Engineer: The target is a bacterial GIY-YIG domain-containing protein: MAAWVYIVANRKFGAIYVGSTSNLVRRVWQHKNEFVPSFTQEHHCHLLVHFEEHQDIYRAMQRERNVKHWIRDWKDALIEKDNPEWDDLYHLITR

The starting antibody Fv is: VH: EVQLEQSGAELMKPGASVKISCKATGYSLTEHAIEWIKQRPGHSLEWIGEIEPKHGLTYYNEKVKGKVTFTADASSNTAYMQLSSLTSEDSAVYYCARMDEGMGYWGQGTTLTVSS VL: DIELTQSPATLSVTPGDSVSLSCRASQSVFHALHWYQQKSHESPRLLIKYANELESGIPSRFSGSGSGTDFTLSINSVETEDFGVYFCQQTEDLPLTFGGGTKLDIK

Predicted structure:
């Protein structure tokens, strides 16, 4: 059962949140509608700026633990590798 | 102050089952995954698996599939590992540890002796 | 499974010496490599997280370096309380794995 690690942001170079989920479309929809309390709701993190697939939720959670630890420059580099302008990628996962 | 307190040493016969407890204090058990680690005399540390208590997710090392079961009880803030069908190969010290950035908090260890 | 190979297996030193312990991974673990100390009859203690970050409460004579597959734990001016076994551990992929350990003995 596939799972994902993702990053949501409020703007380019803004506040970011790293999460993992077994249902990426539903989770990002929840962020966009501010149904996920705490940090992302407070900072209005609605842009899906990065996502990556993993073979199961356990590997996604382990990746999330590691990525959350990264210094901000490394998180920004992860986003910018394939999304240099921090565009909202939600349209790619809702096709 | 975060602490993990494990149940005491066990002397068991082959074929029996044993349940080792790991009581968390200083934080809610549901906030972090609990790792279980085995250490036989003269061997390195072996990761048995983890329980993520908030969502009830358990992952077992393939090497111990069918041997162990993890549970957690939020009301007592305690995680458990049950080992079944004991053999002399199960004689070891067993640790619980809290996962965060690495395993920063470890229980004191539980010595299991299976006399054949 | 990612194998971690530690060398040397045993290292005998005099207090005051500086030492380096090696950990090599069978495939890249990037920086998700941690170091633990285990003294006789004690639980392991986390020393270094994510290759080079000193855990709170650990003396500054301990340091870590490396990334990818080659990692080093350094102890500058070994003290008598530093003798014991040192393990590396990776958290890049499941199953989580430990190295075989390096025993630091008094000469």
């Amino acid at each position: 059962m596939a799972a994902w690690v993702y990053i949501v942001a409020n703007r380019k170079f803004g506040a970011i949140y790293v999460g993992s989920t077994s249902n990426l479309v539903r989770r990002v929809w929840q962020h966009k509608n501010e149904f996920v309390p705490s940090f992302t709701q407070e900072h209005h993190c609605h842009l899906l700026v990065h996502f990556e697939e993993h073979q199961d939720i356990y590997r996604a959670m382990q990746r999330e633990r590691n990525v959350k630890h990264w210094i901000r420059d490394w998180k920004d580099a992860l986003i910018e590798k394939d999304n240099p302008e921090w565009d909202d990628l939600y349209h790619l996962i809702t096709r | 102050e975060v602490q993990l307190e494990q149940s005491g040493a066990e002397l068991m016969k082959p074929g029996a089952s044993v349940k080792i407890s790991c009581k968390a204090t200083g934080y809610s058990l549901t906030e972090h995954a609990i790792e279980w680690i085995k250490q036989r005399p003269g061997h390195s540390l072996e990761w048995i698996g983890e329980i993520e208590p908030k969502h009830g997710l358990t992952y077992y090392n393939e090497k111990v599939k069918g041997k162990v079961t993890f549970t957690a009880d939020a009301s007592s803030n305690t995680a458990y590992m049950q080992l079944s069908s004991l053999t002399s190969e199960d004689s070891a010290v067993y640790y619980c540890a809290r996962m965060d950035e690495g395993m920063g908090y470890w229980g004191q260890g539980t010595t299991l002796t299976v006399s054949s | 499974d990612i194998e971690l190979t530690q060398s040397p297996a045993t290292l005998s030193v005099t207090p005051g010496d500086s030492v380096s312990l090696s950990c090599r991974a069978s495939q890249s673990v990037f920086h998700a490599l941690h170091w633990y100390q285990q003294k006789s009859h004690e639980s392991p203690r986390l020393l270094i997280k994510y290759a080079n970050e000193l855990e709170s409460g650990i003396p500054s004579r301990f340091s870590g370096s490396g990334s990818g597959t080659d990692f080093t734990l350094s102890i500058n001016s070994v003290e008598t309380e530093d003798f014991g076994v040192y393990f590396c551990q990776q958290t890049e992929d499941l199953p989580l794995t430990f190295g075989g350990g390096t025993k630091l003995d008094i000469k």

How does it sit?

Analyst: Every structure and binding effect here is computed, not measured. Numbering runs sequentially along each heavy (HC) and light (LC) chain. The Fv covers a mostly helical target patch from Y58 to W74. HC E50 and LC D93 form salt bridges with target R65 and R59, while hydrophobic side chains cover target Y58 and M61.

Engineer: HC A33 grazes target R65. LC L94 packs against target Y58 and R59, its backbone hydrogen-bonding to R59. Is HC A33W/LC L94P worth synthesizing for tighter binding?

Analyst: No, predicted binding is far worse, with no reliable pose. Tryptophan may crowd the interface, and proline lacks a backbone NH, but either could be responsible.

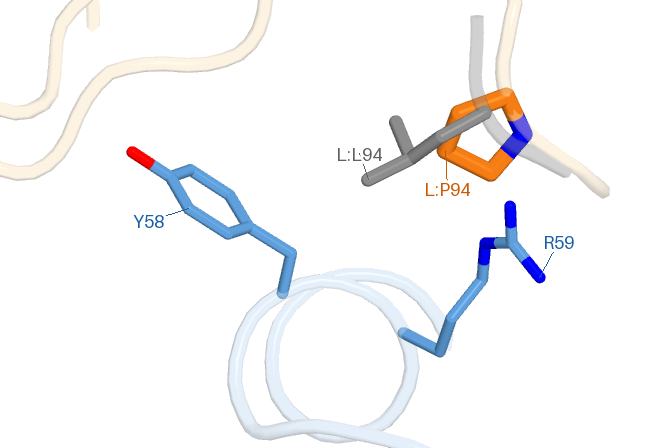
LC L94P beside target Y58 and R59, with the old side chain gray, the new orange and target residues blue. Here and below, any dashes link polar atoms that lie close in one sampled model; the text goes by what most predictions agree on, which may be fewer bonds.

Engineer: LC Y50 hydrogen-bonds to target N66 and lies against N66 and H69. LC D93 pairs with target R59. Does LC Y50S/D93H strengthen binding?

Analyst: No, modelled binding gets much weaker, and the placement is uncertain. Losing both a ring and a negative charge plausibly explains it.

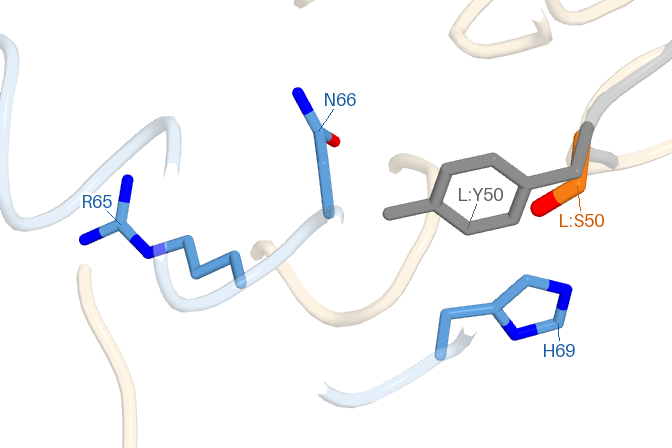
LC Y50S laid onto the earlier pose, near target R65, N66 and H69.

Engineer: Evaluate LC Y50M/L96E, replacing that tyrosine and a leucine that brushes target Q62.

Analyst: Predicted affinity falls sharply, without a dependable pose. Methionine lacks the hydroxyl, and glutamate may be costly to bury; their effects aren't separable.

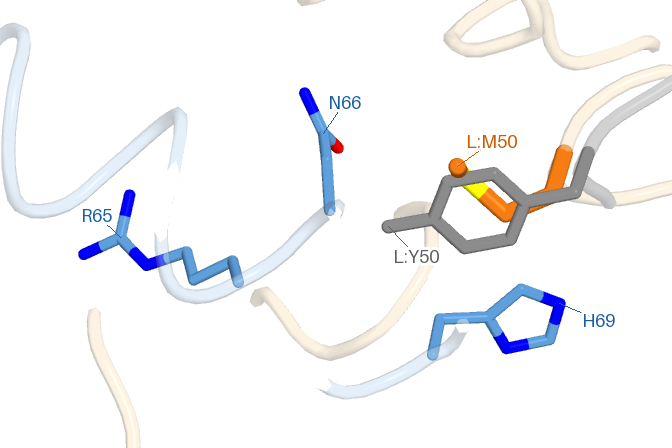
LC Y50M laid onto the earlier pose, near target R65, N66 and H69.

Engineer: Which way does LC Y50R/L94M push binding? The originals touch target N66 and H69, and Y58 and R59, respectively.

Analyst: Steeply downward in the prediction, with no settled arrangement. Two flexible side chains may fit less snugly.

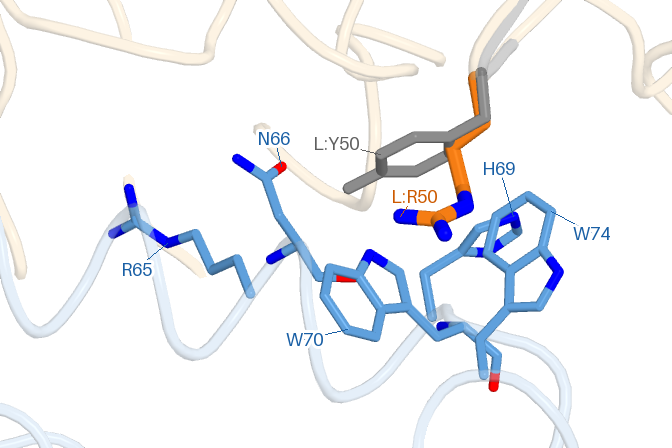
LC Y50R laid onto the earlier pose, near target R65, N66, H69, W70 and W74.

Engineer: HC Y59 rests on target Y58, and HC E101 packs and hydrogen-bonds with target H69. Does HC Y59W/E101Y hold the target more firmly?

Analyst: No, far less firmly in the model, which finds no convincing pose. Either bulkier replacement might be hard to accommodate.

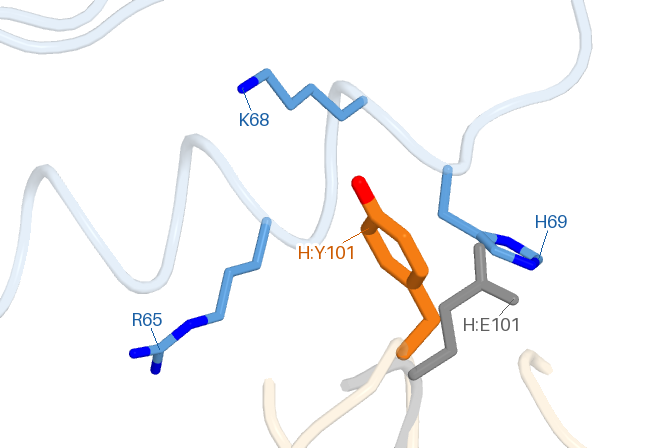
HC E101Y beside target R65, K68 and H69.

Engineer: LC A51 has no steady target contact. Is LC A51V worth making?

Analyst: Likely yes: predicted binding improves, and this becomes the baseline. Valine makes no steady contact either, so contacts don't explain the gain. It might brace the loop carrying LC Y50.

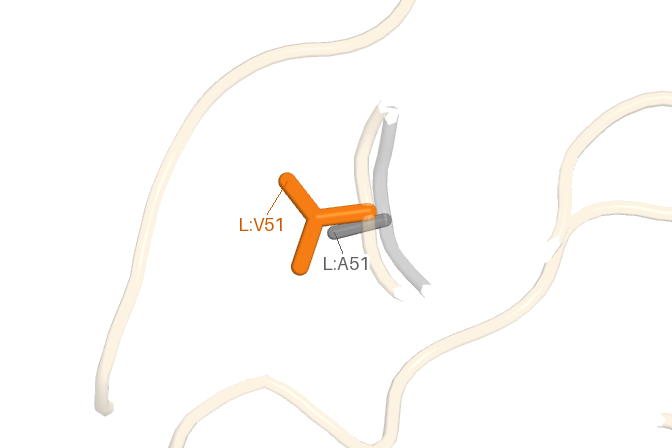
LC A51V, with no target residue close enough to draw.

Engineer: LC H31 now rests on target W74, and LC L94 still on Y58 and R59. Does LC H31P/L94S strengthen binding?

Analyst: No, computed binding is much weaker, with no trustworthy pose. Proline may distort its loop, and serine offers little packing surface.

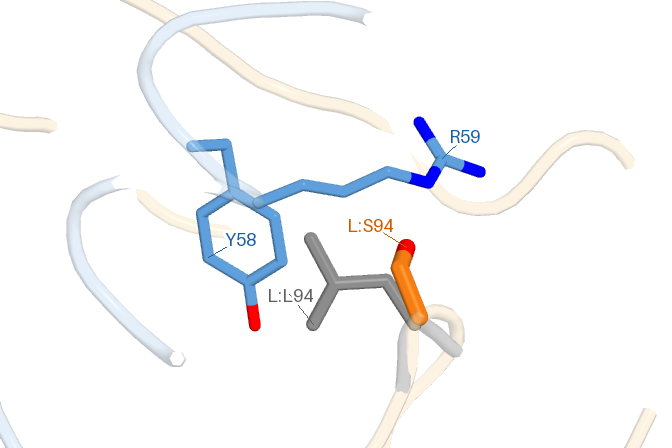
LC L94S beside target Y58 and R59.

Engineer: Evaluate HC H55E, where the histidine lacks steady target contact.

Analyst: No discernible effect on predicted affinity, so the baseline stands. Glutamate also stays clear, presumably too distant for its charge to help.

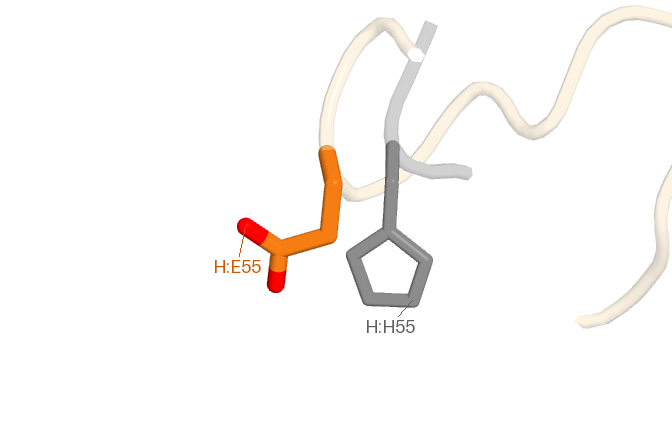
HC H55E, with no target residue close enough to draw.

Engineer: Which way does LC Y50R alone push binding, replacing the ring against target N66 and H69?

Analyst: Downward in the prediction. Arginine packs on target H69 and hydrogen-bonds to its backbone, but loses N66. LC E53 also loses its bond to H69. Tyrosine's ability to span both residues seems to matter.

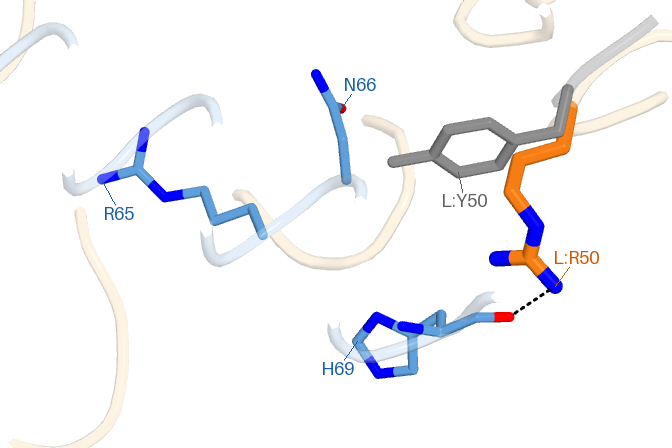
LC Y50R beside target R65, N66 and H69.

Engineer: Does LC L94Y, replacing the leucine on target Y58 and R59, give a firmer hold?

Analyst: No, the predicted hold is far looser, and no reliable pose emerges. This edit stands alone, and together with the proline, methionine and serine variants it suggests that leucine's particular size and branching suit this spot.

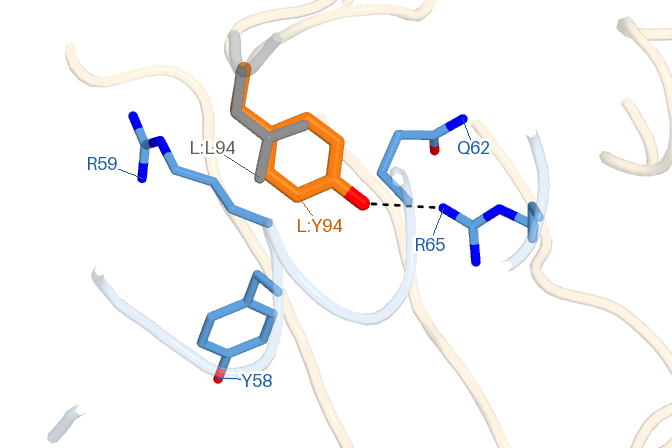
LC L94Y beside target Y58, R59, Q62 and R65.

Engineer: HC A33 grazes target R65, while HC Y59 rests on target Y58 and now hydrogen-bonds to R59. Is HC A33W/Y59V worth synthesizing?

Analyst: No, it is predicted to bind far worse, with its placement unresolved. Tryptophan may not fit, and valine gives up both ring and hydroxyl. Neither is tested alone.

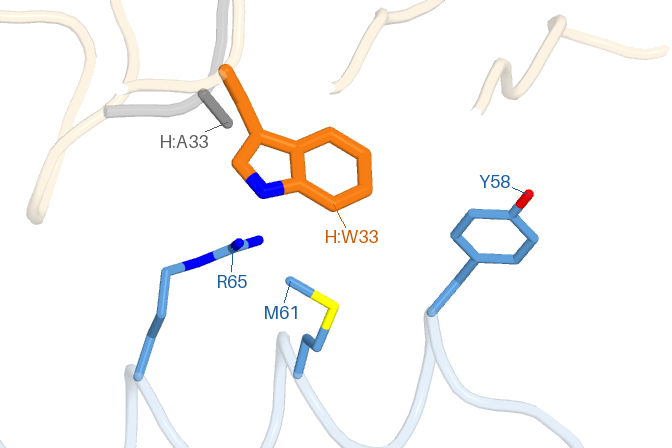
HC A33W beside target Y58, M61 and R65.

Engineer: Neither LC F30 nor LC N52 steadily touches the target. Does LC F30Q/N52I strengthen binding?

Analyst: Yes, predicted binding strengthens, and both edits join LC A51V in the baseline. Glutamine hydrogen-bonds to target R63, and isoleucine packs against W74. LC H31 and LC Y50 gain packing on target W70, and LC Y50 bonds to the target's R65 backbone, though LC E53 loses its H69 bond. The pair probably helps by widening the interface, but the credit can't be divided.

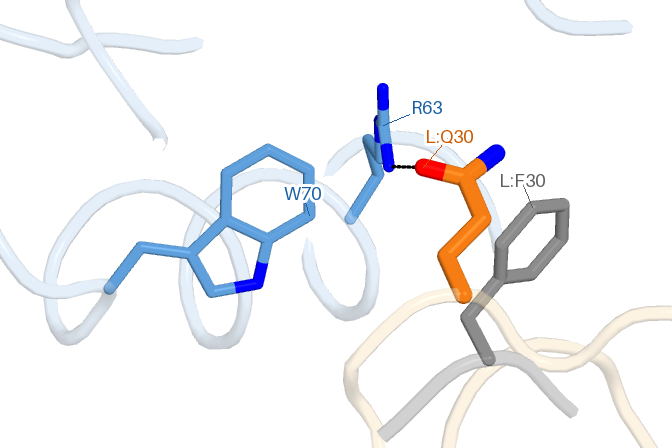
LC F30Q beside target R63 and W70.

Engineer: Evaluate LC Y50Q. The tyrosine now lies against target N66, H69 and W70, hydrogen-bonding to N66 and the R65 backbone.

Analyst: Predicted affinity decreases. Glutamine keeps only the W70 packing, and LC T91 trades its backbone bond to target Q62 for packing. Polarity alone apparently cannot replace a broad ring with a hydroxyl.

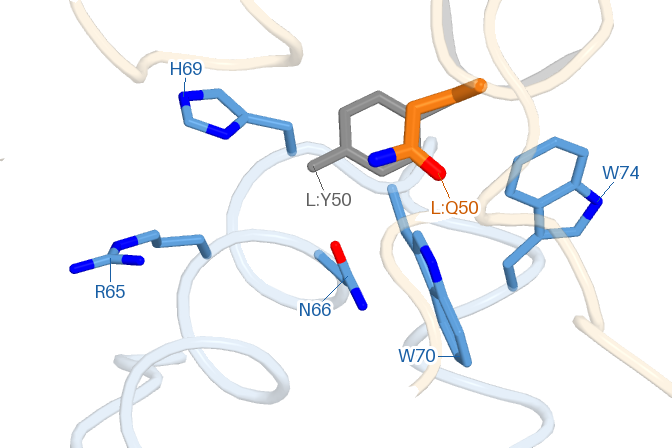
LC Y50Q beside target R65, N66, H69, W70 and W74.

Engineer: LC D93 pairs with target R59, and LC L96 now packs on Q62. Which way does LC D93G/L96A push binding?

Analyst: Downward, as modelled. Glycine loses the salt bridge and merely skims target Q62, while alanine loses steady contact. Hydrogen bonds from HC T58, LC Y50 and LC L94 also disappear. New packing by LC Q30 on target W70 and LC L94 on Q62 seemingly cannot compensate.

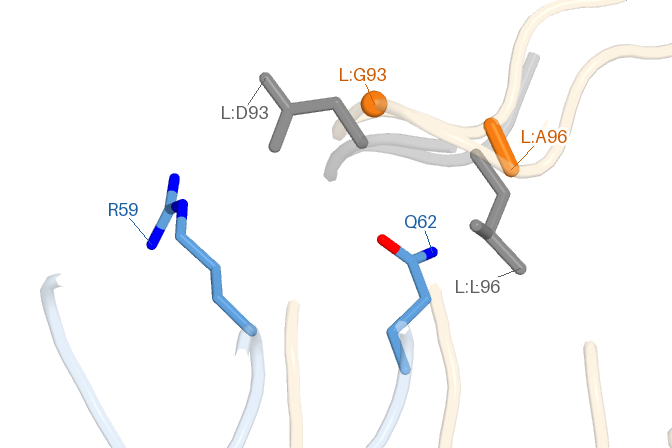
LC D93G/L96A beside target R59 and Q62.

Engineer: LC A32 only brushes target N66. Does LC A32D hold the target more firmly than the baseline?

Analyst: Yes, more firmly in the prediction, so it is kept. Aspartate packs on target N66 and hydrogen-bonds to N66 and W70, and LC Q30 gains W70 packing. A short carboxylate suits those amide and indole NH donors, likely outweighing the lost bonds from LC Y50 to target R65 and LC T91 to Q62.

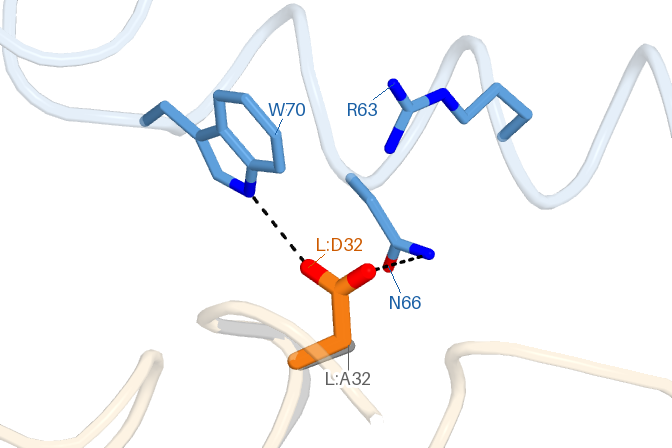
LC A32D beside target R63, N66 and W70.

Engineer: Which design is best overall?

Analyst: LC F30Q/A32D/A51V/N52I, with a confidently modelled interface and far better predicted binding than the start: VH: EVQLEQSGAELMKPGASVKISCKATGYSLTEHAIEWIKQRPGHSLEWIGEIEPKHGLTYYNEKVKGKVTFTADASSNTAYMQLSSLTSEDSAVYYCARMDEGMGYWGQGTTLTVSS VL: DIELTQSPATLSVTPGDSVSLSCRASQSVQHDLHWYQQKSHESPRLLIKYVIELESGIPSRFSGSGSGTDFTLSINSVETEDFGVYFCQQTEDLPLTFGGGTKLDIK

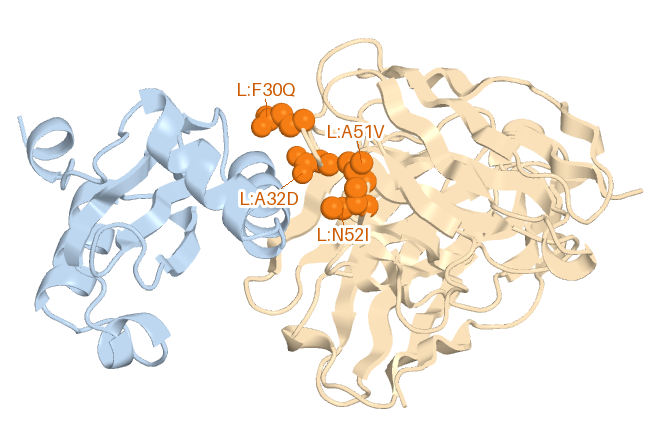
The final complex, with target pale blue, binder pale orange and side chains changed from the start as orange spheres.

Engineer: What does this target want from a binder?

Analyst: The predictions favor acidic partners for its arginines: HC E50 for R65, LC D93 for R59 and LC E92 for R63. Around target N66, H69 and W70, they favor tyrosine at LC 50 and aspartate at LC 32. Target Y58 suits hydrophobic packing from LC L94, HC L57 and HC Y59. At the edge, polar LC Q30 and hydrophobic LC I52 are favored as a pair, reaching target R63 and W74, with valine at LC 51 helping indirectly.

They argue against replacing LC Y50 or LC L94. On evidence from paired edits only, they also discourage shrinking LC D93 and LC L96, proline at LC 31, tryptophan at HC 33, and changing HC Y59 or HC E101.